# Building a minibinder around a loop phenylalanine on a GyrI-like domain

The most distinctive feature of this site is a phenylalanine held in a loop, between a proline and a glycine. It is a large, greasy, aromatic side chain, and the starting binder gathered much of its own nonpolar surface around it. The target is a GyrI-like domain-containing protein from Streptosporangiaceae, and the binder is a 69-residue minibinder. All structures and binding outcomes here were computed, not measured, and none should be taken as an experimental result.

Target sequence: MITVEYRQAMVMDLDGAKGVPEWAEDLWELSDRANVTNWFIATANVGIITSEADEWHRIEVTLELWDGEPPADDVLWARGETVELYSSSGKLHMVGPFGNSSGKLIDLREQARNWLVRANVRPGPGARYSDEQPPEGLETYRLQFWPALP

Starting binder sequence: GIVDLLLEYDREEREAIDLVREYFDEKGIPLEVEIEEEGDSLRVRIRIEEENMELLMKAMMMFIFNPPR

The two are predicted to dock like this:
């Protein structure tokens, strides 16, 4: 679970800015572009999800490592977007807009390489509201990683 | 109005949070931060005026994503 705020949540390499090449887009420029571009965009070490469900809610994100392009499943997953993401350390986690972490890590088992990442979103199991936490159950996300060809 | 945030961070991110506190203090912008360590995690409560939420977001990401040496 990670909290979406200002419609955004991120997948981020643990190296952050230390591992990015010179061509990498600045995080702030990427964040600004995410509001007016696609709902899933990326640069080195950072991918940004833009939620259309609510500006403030909790989402469940499943992170998967694949040997090659996984089968598409347009029946189960209503929307899909594939981007290229350079990952310096190969270790990534979900991060909220205030830098808060989900505590769950994916290890891609390789360093310093480009990945293809397919993000999918589908309606969640049903909205759950409380006085103490942001709403849950509005959306469910999946990110699938596989090696980009050289 | 005042916004009350309850956030979780990895313990290693304590230094970044301290730098954000110093950053806001230098700017003269009120920021209340309470940190409770729980094993490998930090539970952080932040109280801030709503108008400064965007600055807080940018400062947190700046220091966590691109920590100074």
């Amino acid at each position: 679970m990670i909290t979406v705020e200002y419609r955004q949540a991120m997948v981020m390499d643990l190296d952050g800015a230390k591992g990015v090449p010179e061509w990498a887009e600045d995080l702030w420029e990427l964040s600004d572009r995410a509001n007016v571009t696609n709902w899933f965009i990326a640069t080195a070490n950072v991918g940004i999800i833009t939620s259309e469900a609510d500006e403030w809610h909790r989402i469940e994100v499943t992170l998967e490592l694949w040997d090659g392009e996984p089968p598409a499943d347009d029946v189960l997953w209503a929307r899909g977007e594939t981007v290229e993401l350079y990952s310096s350390s190969g270790k990534l986690h979900m991060v909220g807009p205030f830098g808060n972490s989900s505590g769950k890590l994916i290890d891609l088992r390789e360093q310093a390489r480009n990945w293809l990442v397919r993000a999918n979103v589908r309606p969640g199991p049903g909205a759950r509201y409380s006085d103490e936490q942001p709403p849950e159950g509005l959306e469910t996300y999946r990110l699938q990683f596989w090696p980009a060809l050289p | 109005g005042i916004v009350d945030l309850l956030l979780e961070y990895d313990r290693e991110e304590r230094e970044a949070i301290d730098l954000v506190r110093e950053y806001f203090d230098e700017k003269g912008i009120p920021l209340e931060v309470e940190i409770e360590e729980e094993g490998d995690s930090l539970r952080v409560r932040i109280r801030i005026e709503e108008e400064n939420m965007e600055l807080l977001m940018k400062a947190m990401m700046m220091f966590i994503f691109n920590p100074p040496r």

In target numbering, that phenylalanine is F98. In the starting model, the binder met it with L5, L7 and Y9 from its first strand and with M53, L56, M57 and M60 from its second helix. The side chain of Y9 also hydrogen-bonded to the backbone of F98, and the backbone of E8 paired with that of S101.

Further along the same helix, M61 and F65 covered a second nonpolar patch that included M10, M12 and L27 of the target. I64 rested against G99, and the C-terminal tail passed close to A17. Each variant below is compared with the reference, meaning the best design so far.

## E8H, M53W and M61F

This variant changed strand residue E8 and helix residues M53 and M61 together. It ranked worse than the reference, which stayed as it was.

In the reference, M53 sat against F98, while M61 touched M10, M12, L27, W28, V95 and P97. The model gave no settled placement for H8, W53 or F61, so there are no new contacts to compare. Rigid aromatic rings may have suited these spots less well than flexible methionines, but with three mutations made at once, none can be singled out.

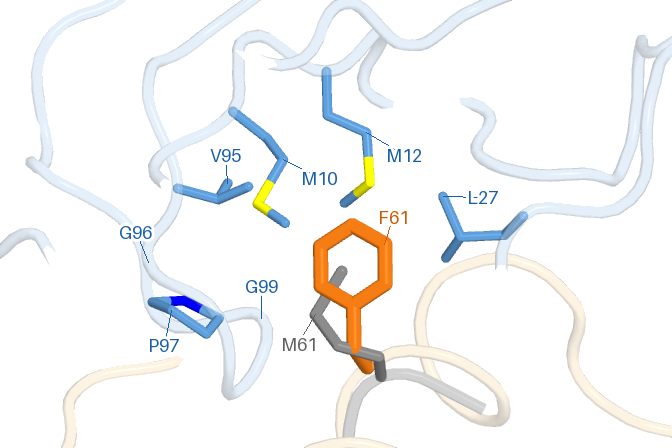
Close-up of M61F with target residues M10, M12, L27, V95, G96, P97 and G99; the old side chain is gray, the new one orange and the target blue. Dashes in these pictures mark polar contacts in a single prediction; the text goes by what most predictions agree on, which may be fewer bonds.

## I64T

I64, on the second helix, became threonine, a smaller and more polar residue. The modelled interaction was essentially unchanged, and the reference was kept.

T64 still rested against G99, as I64 had. Around it, M53 gained a contact with Y6 and M61 gained one with G99, while L7 lost N100 and the backbone bond between E8 and S101 was no longer seen. The likely reason for the even result is that threonine still had enough side chain to cover the glycine.

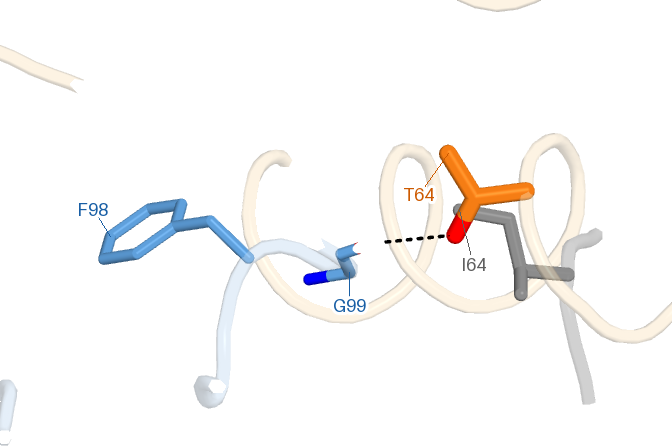
Close-up of I64T beside target residues F98 and G99.

## I64G

The same helix position was then changed to glycine, which has no side chain. This mutation was computed to be strongly unfavorable, and the reference did not change.

I64 had packed against G99, whereas G64 came with no reliable placement of the binder. Glycine removes the nonpolar contact and also tends to loosen a helix, and either effect could have contributed.

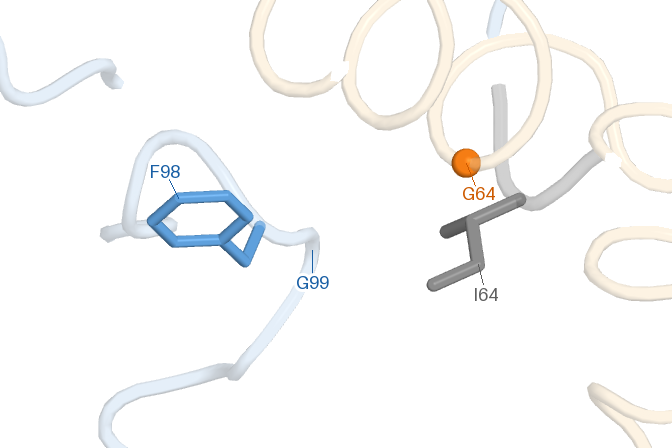
Close-up of I64G beside target residues F98 and G99.

## M57I, I64H and F65V

Three residues on the second helix changed together here. The variant ranked far worse, so the reference was retained.

M57 had touched Y6, P97 and F98, and I64 had covered G99. F65 had packed among M12, G16, A17, L27 and V46, with its backbone hydrogen-bonded to that of A17. None of the three replacements had a dependable pose. Valine is much smaller than phenylalanine and may have left the second patch underfilled, but the data do not separate the three mutations.

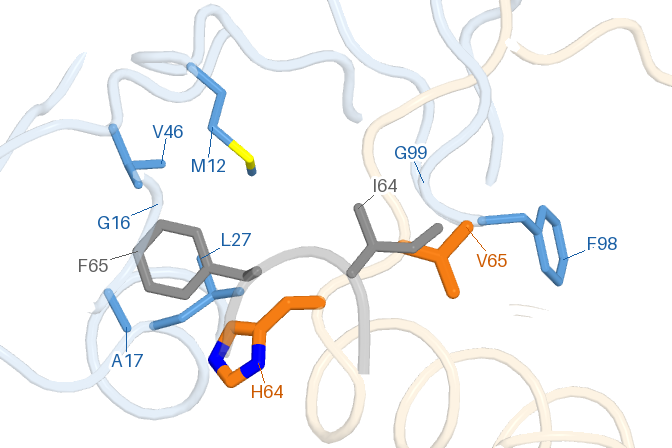
Close-up of I64H and F65V, with the variant laid onto the earlier design's pose, near target residues M12, G16, A17, L27, V46, F98 and G99.

## E8A

E8, on the first strand, was cut back to alanine, losing its negative charge. The variant ranked level with the reference, which was not replaced.

The backbone hydrogen bond with S101 was present before and after, while Y9 lost its packing on F98. Because that bond is made by the backbone, it probably did not depend on the glutamate side chain.

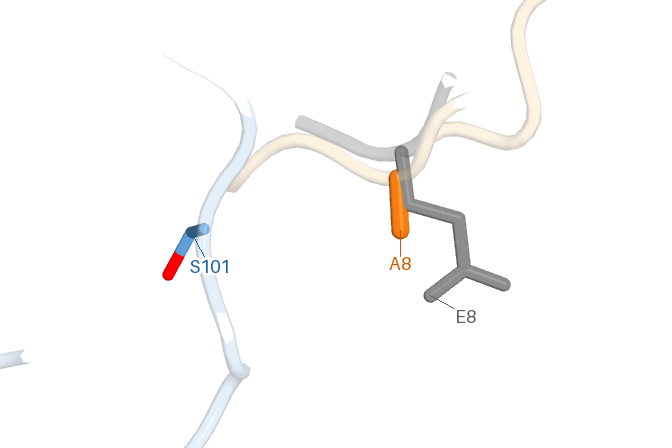
Close-up of E8A beside target residue S101.

## M57Q

M57, on the second helix, became glutamine, which is similar in length but polar. In silico it performed about as well as the reference, and the reference stood.

Q57 kept all three of the methionine's neighbors: Y6, P97 and F98. The similar size of the two side chains may explain why the polar replacement was tolerated.

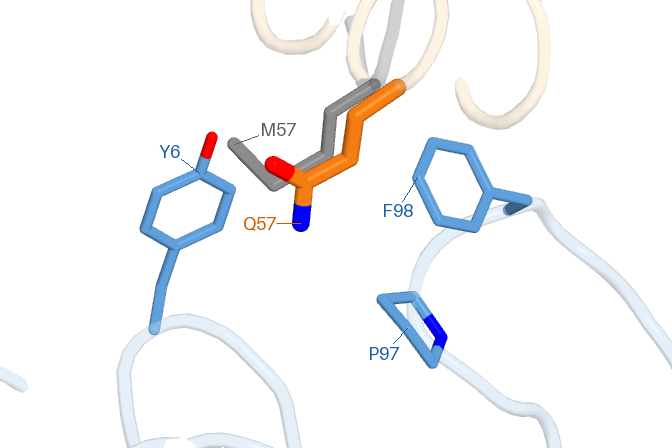
Close-up of M57Q beside target residues Y6, P97 and F98.

## E8R, E54I and I64A

This variant combined a charge reversal on the first strand with two mutations on the second helix. Its predicted binding was neither clearly stronger nor clearly weaker, and the reference was kept.

E8 lost its backbone bond with S101, and R8 made only a slight contact with N100. E54 had grazed Y6, while I54 had no lasting contact with the target. A64 still covered G99. Elsewhere, M53 gained Y6, M61 gained S31 but lost W28 and V95, L7 lost N100, and K58 formed a salt bridge with D32. These gains and losses may have offset one another, though the separate effects are unknown.

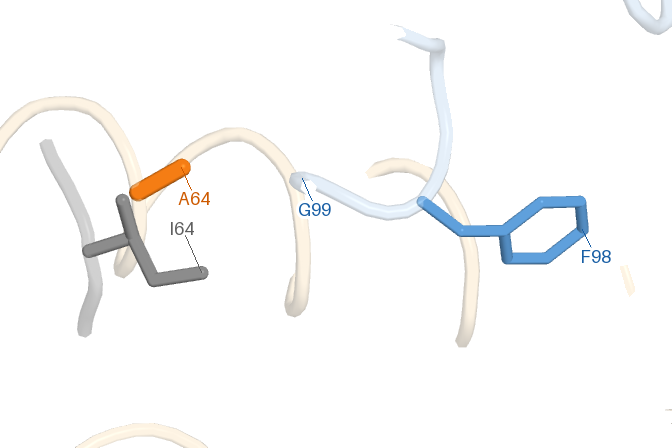
Close-up of I64A beside target residues F98 and G99.

## F65Y

F65, near the end of the second helix, gained a hydroxyl group by becoming tyrosine. The variant ranked far better and became the new reference.

Y65 kept every contact of the phenylalanine: packing on M12, G16, A17, L27 and V46, plus the backbone bond with A17. Around it, L5 and M53 gained W56, and M61 gained G99, while Y9 lost its packing on F98. The added hydroxyl may have suited a partly polar surrounding, but no new hydrogen bond from it appeared in this model, so the contacts do not fully account for such a large gain.

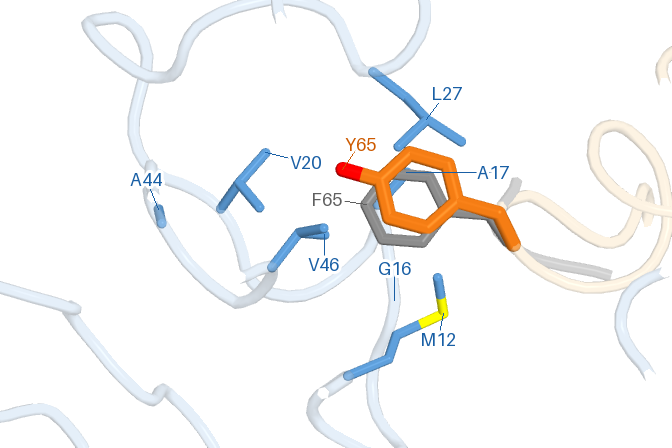
Close-up of F65Y with target residues M12, G16, A17, V20, L27, A44 and V46.

## L5M, Y9H and I64L

Two first-strand residues and one helix residue changed together, now on the background with Y65. The combination was computed to be strongly unfavorable and was not carried forward.

L5 had packed on W56 and F98, and I64 on G99. Y9 had touched G99 and N100 while its side chain hydrogen-bonded to the backbone of F98. No trustworthy arrangement was predicted for M5, H9 or L64. Histidine has a smaller ring than tyrosine and may not have replaced it well, but the result belongs to all three mutations.

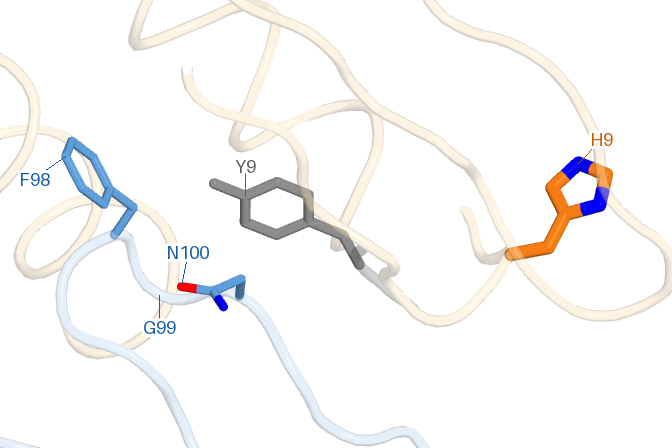
Close-up of Y9H, with the variant laid onto the earlier design's pose, beside target residues F98, G99 and N100.

## D10P

D10, on the first strand, became proline, which removed a negative charge. This variant outperformed the reference in silico and took its place.

D10 had made only slight contact with H93, S101 and G103. P10 packed against S101, while P67, in the tail, lost its contact with K18. The gain may reflect a compact, uncharged side chain sitting more closely against the loop.

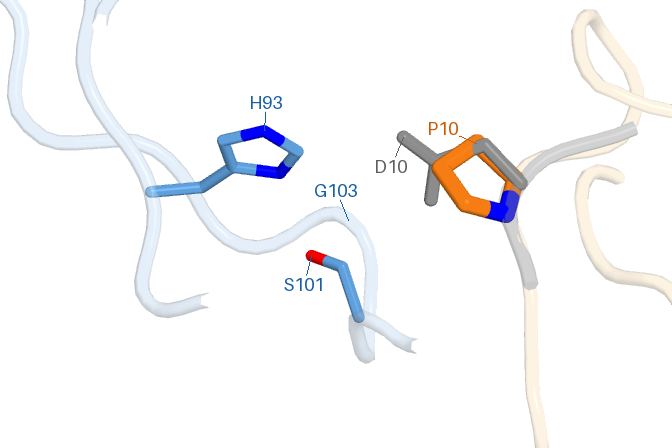
Close-up of D10P beside target residues H93, S101 and G103.

## E8S

E8 was replaced by serine, this time on the background carrying P10 and Y65. The modelled interaction became much weaker, so the reference held.

The backbone bond with S101 survived, and the one listed loss was the glutamate's packing on S102. That seems too small a change to explain so large a drop, especially as alanine had been tolerated here in the starting background. The cause remains unclear.

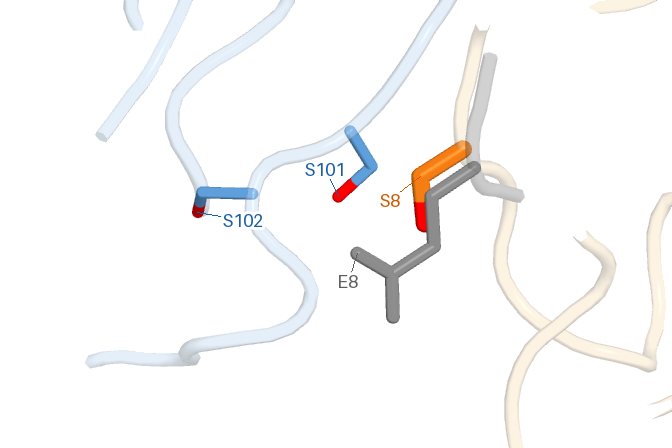
Close-up of E8S beside target residues S101 and S102.

## M62Q, N66G and P68Y

One helix residue, M62, and two tail residues, N66 and P68, changed together. The variant ranked better, and all three mutations passed into the new reference.

M62 had only grazed W28, and Q62 had no steady contact. N66 had packed on A17, whereas G66 made a backbone hydrogen bond to K18. P68 had no lasting contact, but Y68 packed on A17, D26 and L27. In addition, Y65 now hydrogen-bonded to H93, and R69 packed on D26 and bonded to it through its backbone. The larger aromatic side chain at 68 probably helped to cover this area, although the credit cannot be divided among the three mutations.

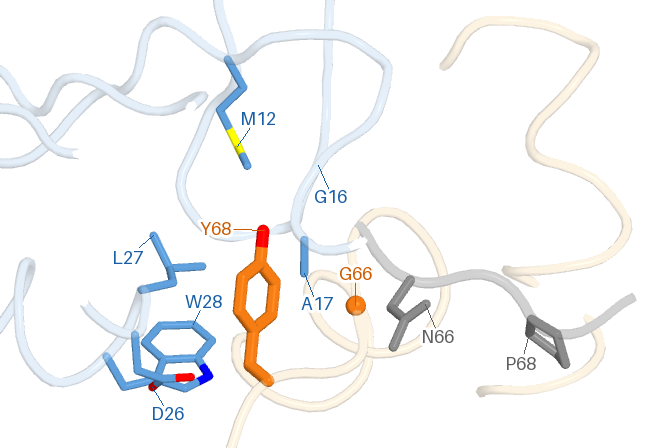
Close-up of P68Y and N66G, with the old binder laid onto the new pose, near target residues M12, G16, A17, D26, L27 and W28.

## E12S, Y65F and Y68P

This variant restored the starting residues at 65 and 68 and also changed E12, on the first helix. It ranked far worse, and the reference remained in place.

F65 kept its packing on M12, G16 and V95 and its backbone bond with A17, but the hydrogen bond to H93 was gone. P68 only brushed D26, where Y68 had packed on A17, D26 and L27. R69 lost its backbone bond to D26, its packing there and its salt bridge with E29. E12 had no steady contact before or after. Loss of the tyrosine hydroxyl at 65 may have contributed, but the variant does not isolate it.

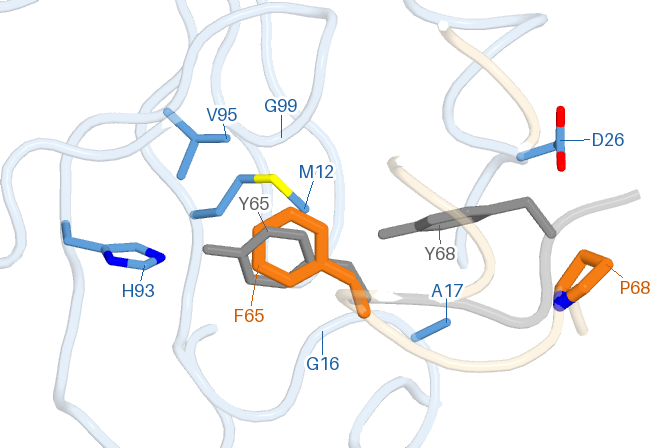
Close-up of Y65F and Y68P with target residues M12, G16, A17, D26, H93, V95 and G99.

## L7F, G66V and Y68E

One strand residue and two tail residues were altered together. The set underperformed badly in silico and was dropped.

F7 still packed on F98 and N100, as L7 had. V66 lost the backbone bond to K18 and only skimmed A17. E68 made a backbone bond to K18 but lost the tyrosine's packing on A17, D26 and L27. L5 and M53 both came away from F98, and Y65 lost its bond to H93, despite new contacts from Y65 to A17 and L27 and from M61 to P97. Replacing an aromatic residue with a charged one may have weakened the tail's nonpolar contact, but the three effects cannot be told apart.

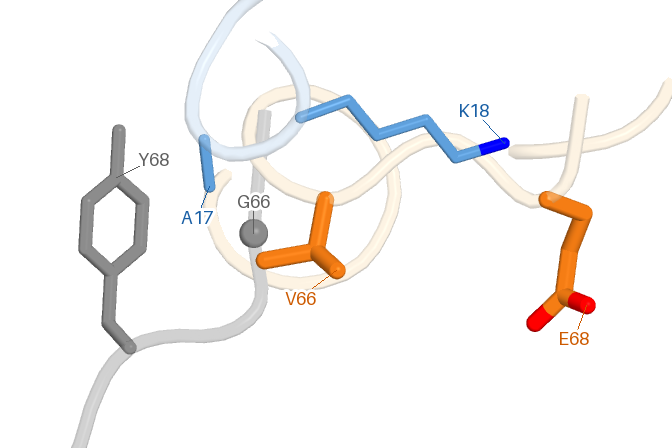
Close-up of Y68E and G66V, with the old binder laid onto the new pose, beside target residues A17 and K18.

## Y9A, Y68Q and R69A

This variant removed two aromatic side chains and one positive charge, from the first strand and the tail. It was computed to be far less favorable than the reference, which was kept.

A9 and Q68 had no steady contact, so the interactions of both tyrosines were lost. A69 made a backbone bond to K18 but could not replace R69's salt bridges with D26 and E29. The whole binder shifted: E8 lost its bond with S101, L7 lost N100 and M53 lost F98, while Y23 and L55 moved onto W28 and E54 came near the like-charged D32. Losing so much aromatic and charged contact may have released the original pose, but the three mutations share the result.

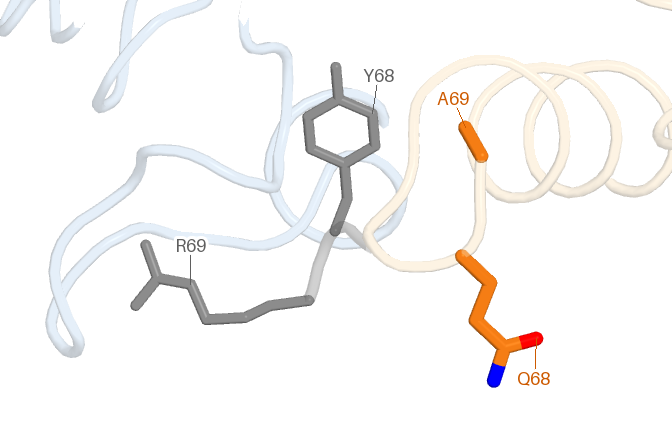
Close-up of R69A and Y68Q, with the old binder laid onto the new pose and no target residue near enough to be drawn.

## Y9K

Y9, on the first strand, was changed by itself to lysine. The variant ranked far worse, leaving the reference untouched.

Y9 had packed on G99 and N100 and had used its side chain to hydrogen-bond to the backbone of F98. K9 had no well-defined pose. Lysine replaces an aromatic ring with a flexible, positively charged chain, which probably suited this position poorly.

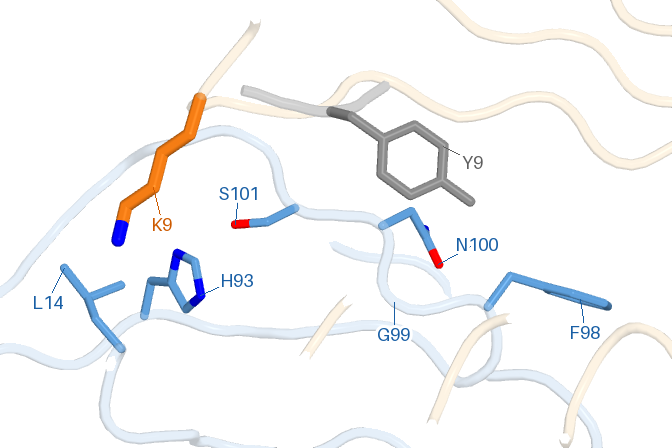
Close-up of Y9K, with the variant laid onto the earlier design's pose, near target residues L14, H93, F98, G99, N100 and S101.

## Y65W

Y65 became tryptophan, a larger aromatic residue, with nothing else changed. Predicted binding weakened sharply, and the reference was retained.

W65 packed on M12, L14, H93 and V95 and kept the backbone bond with A17. Its side chain bonded to the backbone of G99 instead of to H93, and its packing on G16 was lost. M61 gained P97 and G99. The extra bulk may have fitted poorly, since a good number of contacts did not bring a good ranking.

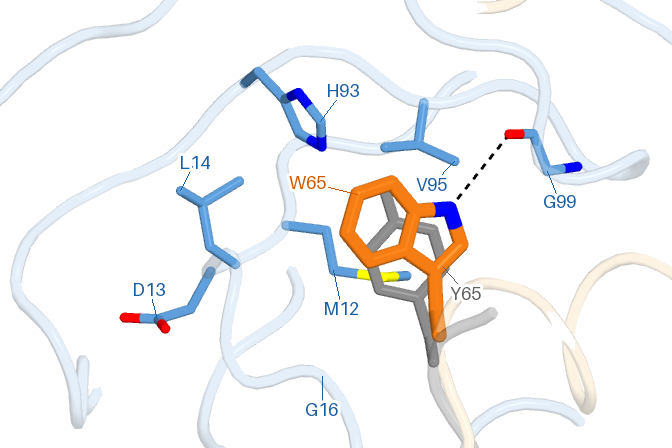
Close-up of Y65W with target residues M12, D13, L14, G16, H93, V95 and G99.

## Y68L

Y68, in the tail, became leucine, which is nonpolar but not aromatic. This single mutation was computed to be strongly unfavorable and was not adopted.

L68 still packed on A17 and L27 but lost D26. Next to it, R69 lost its packing on D26 and its salt bridge with E29. Leucine lacks both the ring and the hydroxyl of tyrosine, which may be why it could not support the same set of contacts.

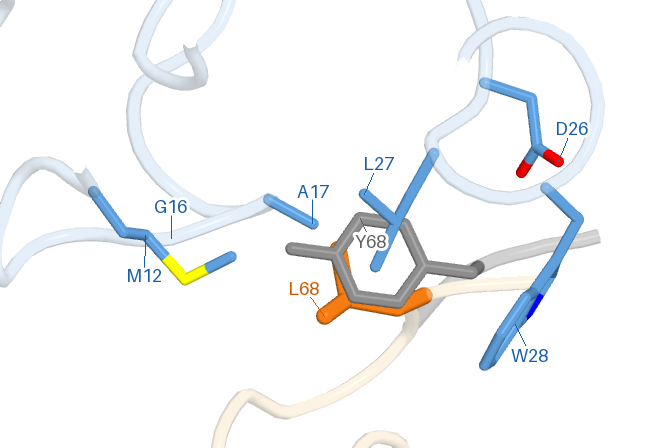
Close-up of Y68L with target residues M12, G16, A17, D26, L27 and W28.

## The final design

The best design overall was the reference set by M62Q, N66G and P68Y, which also carried F65Y and D10P. It ranked far better than the starting binder.

Final binder sequence: GIVDLLLEYPREEREAIDLVREYFDEKGIPLEVEIEEEGDSLRVRIRIEEENMELLMKAMMQFIYGPYR

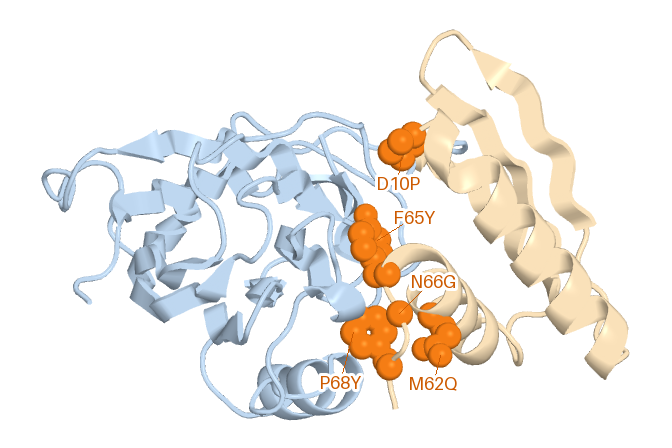
The whole final complex, with the target in pale blue, the binder in pale orange and the side chains that differ from the start as orange spheres.

## What this target wants from a binder

The predictions favor a nonpolar cluster around F98. In the final model it was formed by L5, L7, M53, L56, M57 and M60. Position 57 had some freedom, since glutamine did as well as methionine in the starting background.

Beside F98, the predictions favor tyrosine at binder position 9, where it can touch G99 and N100 and bond to the F98 backbone. Lysine alone was strongly disfavored, and the variants containing alanine or histidine also did badly, though other mutations came with them. Next to it, proline at 10 was preferred to aspartate.

At position 65, tyrosine was clearly preferred. It outranked phenylalanine in the starting background, and tryptophan did much worse later. An aromatic ring with a hydroxyl, but without extra bulk, appears to suit the surroundings of M12, G16 and H93.

In the tail, tyrosine at 68 is favored over leucine, and R69 offers positive charge to D26 and E29. Glycine at 66 belonged to the successful set, but its own share is unknown.

Position 64 needs some side chain over G99. Threonine was tolerated, as was alanine within a combination, but glycine was not. Position 8 calls for caution: its backbone pairs with S101, yet alanine was neutral early and serine was poor later, a difference the contacts do not explain.

A next design would do best, on these predictions, to keep the tyrosines at 9, 65 and 68, keep nonpolar cover on F98, and avoid glycine at 64, lysine at 9 and tryptophan at 65. Whether any of these binders truly binds is still unknown.